Client: How does a small helical binder grip a mostly β-strand surface where greasy valines sit among polar and charged side chains? The target is a gliding motility-associated C-terminal domain-containing protein from Bacteroidota.

Target sequence: MKIELNKKRDLFIPNTFTPNGDGKNDFVKVYGTGIESIDWSVYSQWGELIYKSKERDAAWDGSYRGVMQPVGVYVYKCTVRFTDGEQMVKHGSINLLR

Starting minibinder, 86 residues: SNKQQQKEDELFDKLFKKYLKKNAPKMKALDAMEERMLRMIMMQMGGPQAEERMREIEAIINRIKQKIFDEMLKRIDKELEEAESQ

Predicted complex (target, then binder):
């Protein structure tokens, strides 16, 4: 019997971005394969919810209510449902740099 | 299921706020240290060299903060796993 390593379910959120308008790493988004739906949120270092989206291709540009957020550390929570019915919850930090 | 996910979300929120409160003095101390260092640079230097030095200080402080948050999130993940296995 052959055992396959299967990347049917893959989920990645970058831990750093530089929203300075240079066209490189100006936003952070959820990457992955086999994703049916997502629900992801970003919090400030003090726990304020500053970004939330269920859109699969949504990206956070580092702003909140039209104001670019400070250089610093942010926390995300991402819940993913995969096309095969499985679910994954991932938490991590995001470093916002300039 | 929806009910299981809602229960896990509520536990995460509770743990996150708990550990943020525990870490708050350390985070405030790092912010105060950064502010003092940036002020000293502005008083002693000018121009592009001062700006570069200030960015270096900000990066060092942010690296320390990120390590603290990564440790906190690992503890939260472990507590969430333990609660699920009960």
């Amino acid at each position: 019997m052959k055992i396959e390593l299967n990347k049917k379910r893959d989920l990645f959120i970058p831990n750093t971005f530089t929203p300075n308008g240079d066209g490189k790493n100006d936003f952070v988004k959820v990457y992955g394969t086999g994703i049916e739906s997502i629900d992801w949120s970003v919090y400030s270092q003090w726990g304020e919810l500053i970004y939330k989206s269920k859109e699969r291709d949504a990206a956070w540009d580092g702003s909140y209510r039209g104001v670019m957020q400070p250089v610093g550390v942010y926390v995300y929570k991402c819940t993913v449902r995969f096309t095969d019915g499985e679910q994954m919850v991932k938490h991590g930090s995001i470093n916002l740099l300039r | 299921s929806n009910k299981q996910q809602q229960k896990e979300d509520e536990l995460f929120d509770k743990l996150f706020k708990k550990y943020l409160k525990k870490n708050a003095p350390k985070m405030k101390a790092l912010d105060a240290m950064e502010e003092r260092m940036l002020r000293m640079i502005m008083m002693q230097m000018g121009g592009p060299q001062a700006e570069e030095r200030m960015r270096e200080i900000e990066a060092i402080i942010n690296r320390i903060k990120q390590k603290i948050f990564d440790e906190m999130l690992k503890r939260i993940d472990k507590e969430l796993e333990e609660a699920e296995s009960q």

Consultant: It has to cover the nonpolar patches while giving buried polar groups a partner. This one lays two helices across the strands and adjoining loops. All structures and binding effects here are computed, with none measured. The starting design is our first baseline.

Client: What does K28R+F69E do to the binder?

Consultant: Predicted binding is weaker. Phe69, on helix 2, lies against the target's Gln45, Val73 and Val75, while glutamate keeps only Val73. Position 28 grazes the target's Trp46 either way, so the likelier cost is putting a charge on a nonpolar patch.

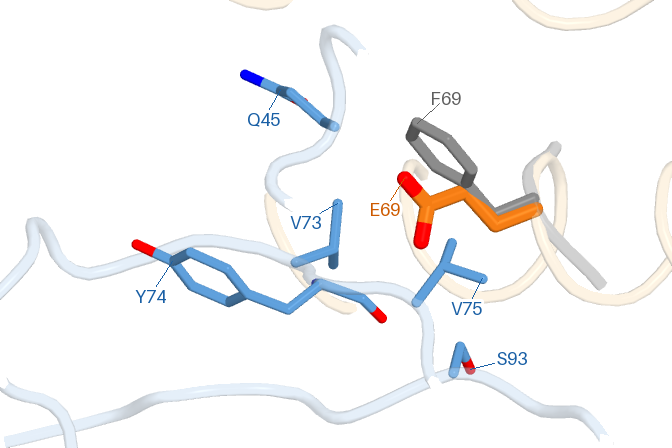
F69E beside target Gln45, Val73 and Val75, with the old side chain gray, the new one orange and target residues blue. These views use one predicted model apiece and draw its polar contacts as dashes; the discussion ignores those that don't recur across predictions.

Client: And Q5Y+E8L, on helix 1?

Consultant: The modelled interaction gets stronger, making this mutant the baseline. Gln5 touches the target's Thr79 and hydrogen-bonds to Gln87. Tyrosine bonds to the Gln87 backbone instead and rests against that residue and Val89. Leu8 has no lasting contact, so the ring may be the contributor, though the substitutions aren't separated.

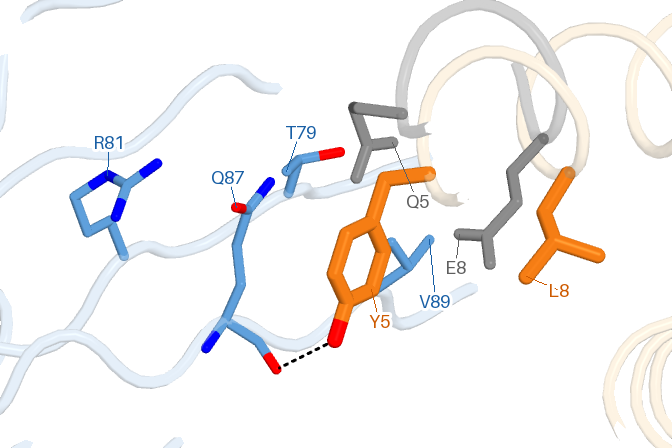
Q5Y+E8L with target Thr79, Gln87 and Val89.

Client: What about L20T+E58Y?

Consultant: Predicted binding is about the same. Both original residues only skim the target. Thr20 settles against the target's Trp46 and Tyr58 against its Val71, but these added loop contacts bring no net gain, and neither is kept.

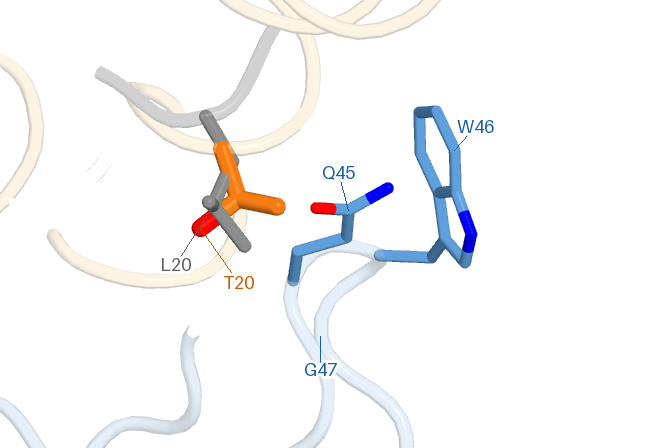
L20T near target Gln45, Trp46 and Gly47.

Client: How does Q66V+L80K fare?

Consultant: It is expected to reduce affinity. Gln66 hydrogen-bonds to the target's Ser93 and Asn15 backbone. Valine touches the target's Val73 and Asn95 but cannot make those bonds, which probably outweighs Lys80 moving closer to target His91.

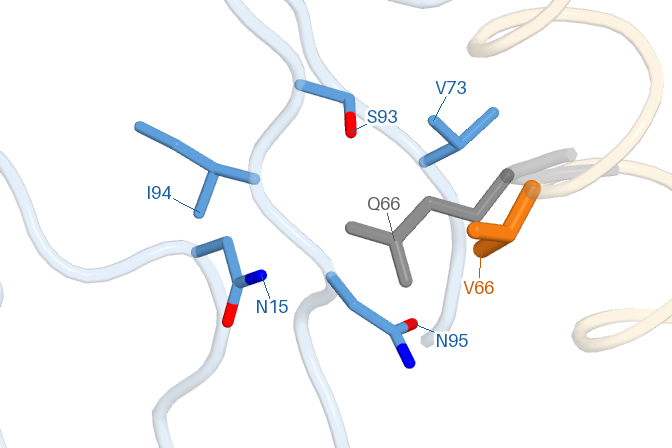
Q66V among target Asn15, Val73, Ser93 and Asn95.

Client: Suppose we make F12D+N62W?

Consultant: That is predicted to destabilize the complex greatly. Phe12 lies against the target's Lys77 and His91. Aspartate offers them a salt bridge and a hydrogen bond, but apparently cannot replace a broad ring. Position 62 also shifts from target Gly72 to Asn95, and binder Gln66 loses its backbone bond, so the cause may be shared.

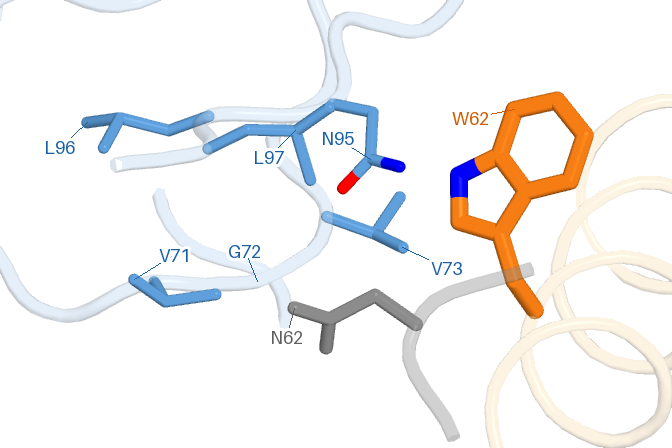
N62W with target Gly72, Val73 and Asn95.

Client: What happens with Y5L+D13H?

Consultant: The modelled interaction is essentially unchanged, and the baseline stands. Leu5 gives up tyrosine's backbone bond and only brushes the target's Gln87 and Val89. His13 trades a salt bridge with target Lys77 for contact with Tyr43. Either the effects offset, or neither lost bond is essential.

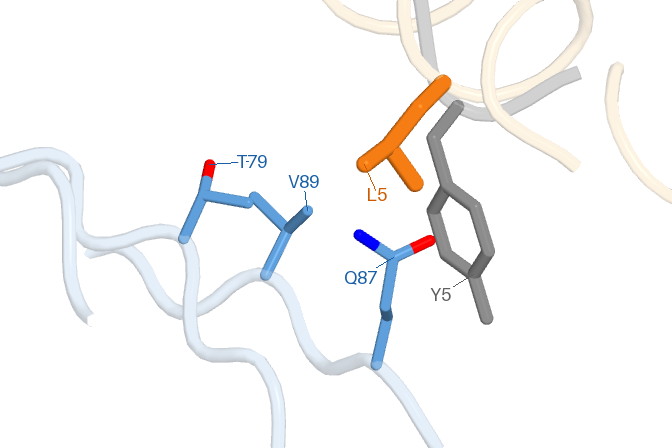
Y5L beside target Thr79, Gln87 and Val89.

Client: And removing two side chains with N62G+K65G?

Consultant: Predicted binding holds about level. Asn62 loses its contact with the target's Gly72, and Lys65 loses its bond to target Gln45 and most of its contact with Val73. These side chains seem to contribute little, but glycine, which usually loosens helices, earns no place in the baseline.

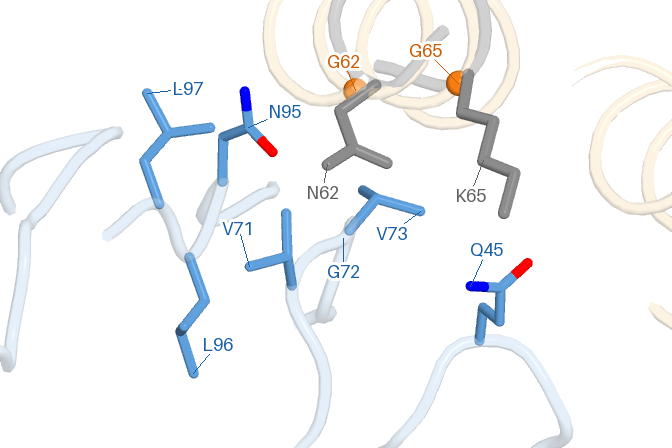
N62G+K65G facing target Gln45, Gly72, Val73 and Asn95.

Client: What of F12W+R55L?

Consultant: Little change in affinity is expected. Trp12 keeps the target's Lys77 and His91, reaches Tyr43 and Val75, and hydrogen-bonds to His91. Leu55 draws closer to target Arg98, while binder Tyr5 slips off Val89. The larger ring seems to fit without an overall advantage, so Phe12 stays.

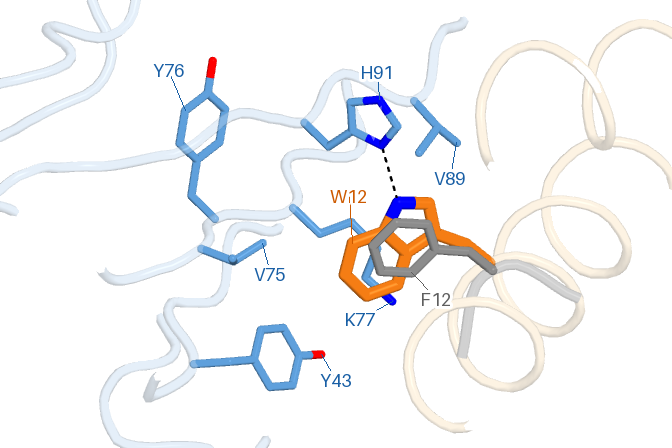
F12W among target Tyr43, Val75, Lys77 and His91.

Client: How about F12D+L20A?

Consultant: Predicted binding is much weaker. Asp12 bonds to the target's His91 but leaves Lys77, and Ala20 loses leucine's light touch on the target's Trp46 loop. Both mutants with Asp12 fall steeply, which points to the missing ring.

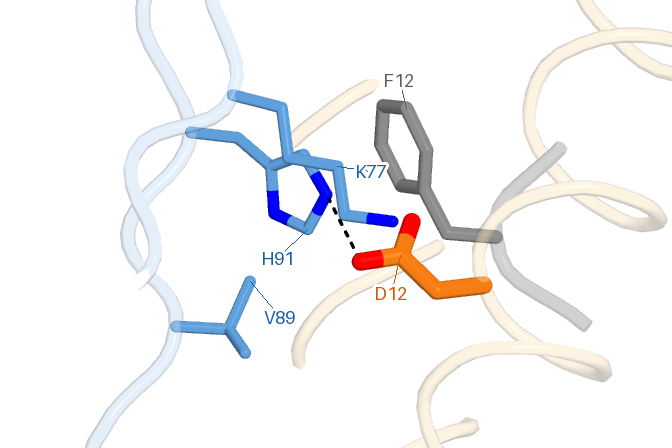
F12D with target Lys77, Val89 and His91.

Client: What does Q66R+F69M give?

Consultant: The modelled interaction stays much the same, so neither is adopted. Arg66 preserves glutamine's bonds to the target's Asn15 and Ser93 and adds Thr16. Met69 still covers target Gln45 and Val73, though not Val75. A long hydrogen-bond donor and a flexible nonpolar chain appear to be acceptable stand-ins.

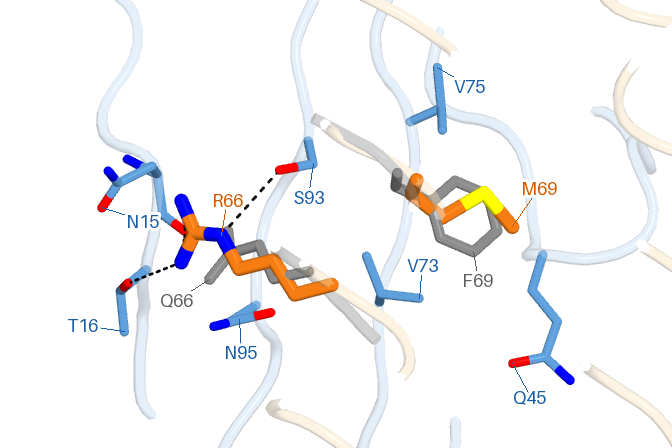
Q66R+F69M with target Asn15, Thr16, Gln45, Val73 and Ser93.

Client: And L20F+F69L?

Consultant: This pair is predicted to destabilize the complex sharply. Phe20 presses against the target's Gln45, Trp46, Gly47 and Val75, where leucine made only glancing contact. Leu69 keeps the target's Val73 and Val75 but loses Gln45. Binder Tyr5 and Asp9 also lose packing, so the new ring may be nudging helix 1 out of position.

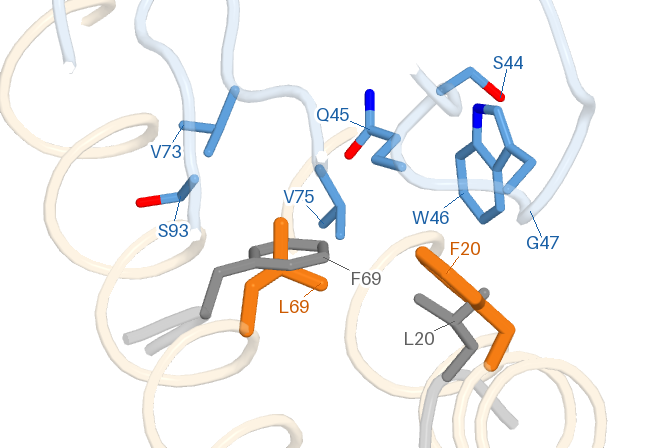
L20F+F69L near target Gln45, Trp46, Val73 and Val75.

Client: What about F69L+L73I?

Consultant: Predicted binding is stronger, and both substitutions enter the baseline. Leu69 touches only the target's Val73, while Ile73 keeps leucine's hold on target Val75, Gly92 and Ser93 and adds His91. Binder Phe16, Met27 and Asn62 gain contacts too, perhaps because the helices seat better. Leu69 is thus workable, which casts suspicion on Phe20 in the previous mutant.

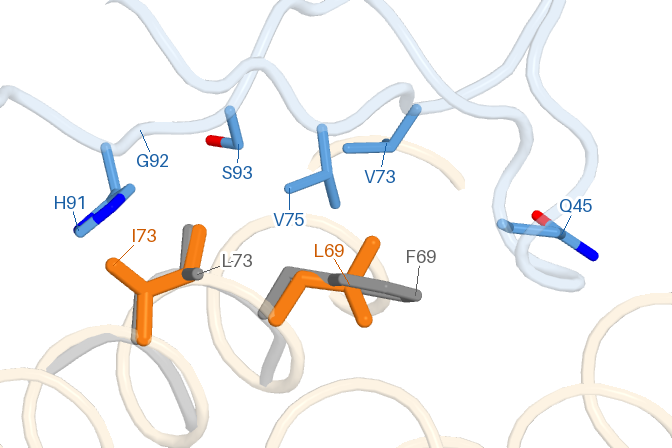
F69L+L73I against target Val73, Val75, His91, Gly92 and Ser93.

Client: How does D9S+R55M compare?

Consultant: The modelled interaction gets weaker. Asp9 lies against the target's Lys77 and forms a salt bridge, whereas serine offers just a hydrogen bond. Position 55 hardly reaches target Arg98 in either form, so the lost charge pairing is the more plausible cause.

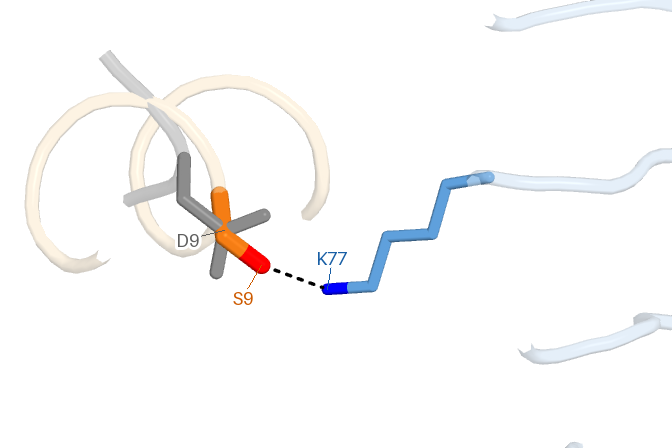
D9S beside target Lys77.

Client: And E58M+D77N?

Consultant: They are expected to reduce affinity. Met58 largely withdraws from the target's Val71, and binder Asn62 loses contacts nearby. Asn77 retains aspartate's hydrogen bond to target His91, though a neutral partner may hold it less firmly. Each substitution removes an acid, and either could be responsible.

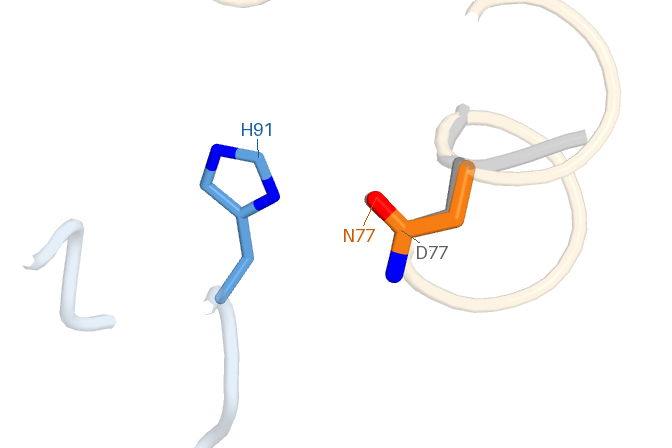
D77N beside target His91.

Client: What comes of F12Y+Q66M?

Consultant: Predicted binding is weaker. Tyr12 touches the same target residues as phenylalanine. Met66 spreads over the target's Asn15, Val73, Ser93, Ile94 and Asn95 but forfeits glutamine's hydrogen bonds. As with valine, packing seems a poor exchange, though tyrosine may contribute to the loss.

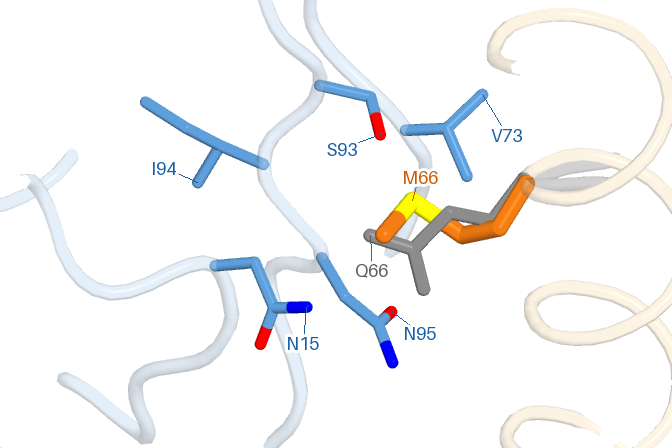
Q66M among target Asn15, Val73, Ser93, Ile94 and Asn95.

Client: What about E58Y+D77E?

Consultant: Expected affinity hardly moves, and the baseline stays. Tyr58 maintains contact with the target's Val71, while Glu77 keeps the bond to target His91 and also leans on it. With Tyr58 tolerated in both its mutants, an acid looks dispensable at 58 and perhaps more useful at 77.

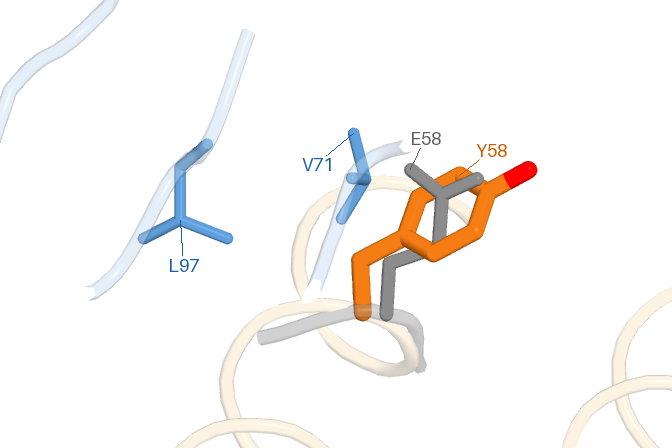
E58Y near target Val71 and Leu97.

Client: And F12Y+L69F?

Consultant: That is predicted to destabilize the complex. Phe69 regains the target's Gln45 and Val75, but binder Phe16, Met27 and Asn62 lose the contacts they had gained. Tyr12 still meets target Lys77 and His91. It appears in two weaker mutants, although its contacts don't explain why, so the loss can't be assigned to Phe69 alone.

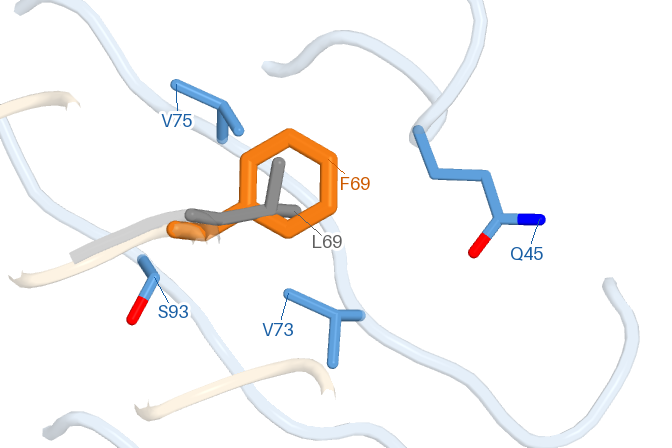
L69F facing target Gln45, Val73 and Val75.

Client: What does F12L+D70Y do?

Consultant: The modelled interaction gets far weaker, and no reliable bound arrangement emerges. The mutant removes the ring against the target's Lys77 and His91, and puts a bulky residue where Asp70 bonds to target Ser93. Either could matter, but the new contacts can't be read.

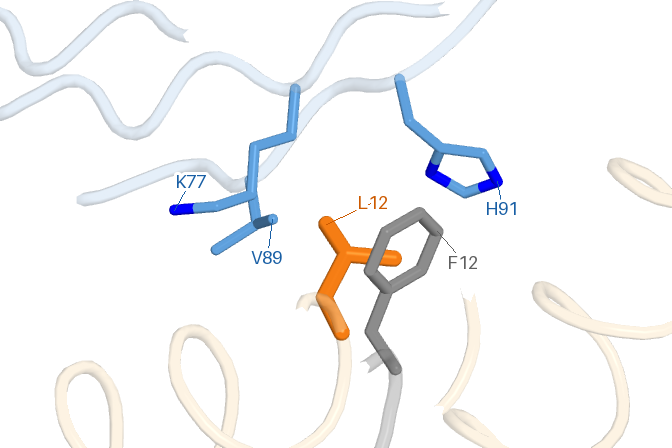
F12L with target Lys77, Val89 and His91.

Client: Which design comes out best overall?

Consultant: The one carrying Q5Y+E8L+F69L+L73I. Its predicted binding is much stronger than the starting design's, and its interface is modelled with confidence.

Final sequence: SNKQYQKLDELFDKLFKKYLKKNAPKMKALDAMEERMLRMIMMQMGGPQAEERMREIEAIINRIKQKILDEMIKRIDKELEEAESQ

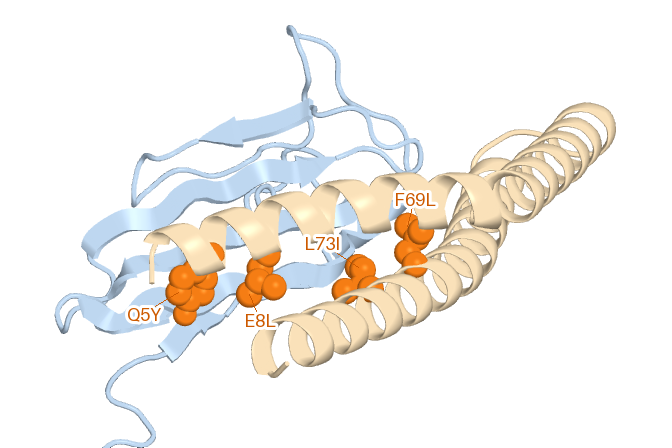
The final complex, with the target pale blue, the binder pale orange and side chains that differ from the start as orange spheres.

Client: So what does this target want from a binder?

Consultant: The predictions favor a nonpolar center with well-placed polar partners, though paired substitutions leave individual roles as inferences. On helix 1, they favor phenylalanine or tryptophan at 12 against the target's Lys77 and His91, and an acid at 9 for Lys77. The best design also has Tyr5 by target Gln87 and Val89, and Phe16, never varied, over Tyr43 and Val75.

On helix 2, they favor Leu69 together with Ile73 over the target's Val73, Val75 and His91 to Ser93. Position 66 suits glutamine or arginine, bonding to target Asn15 and Ser93. Keep Asp70 for target Ser93 and an acid at 77 for His91. Binder positions 13, 55, 62 and 65 seem less critical, although Trp62 is suspect.

They argue against aspartate at 12, glutamate at 69, nonpolar residues at 66 and phenylalanine at 20, and warrant caution with tyrosine or leucine at 12. Extra contacts alone often leave predicted binding no stronger.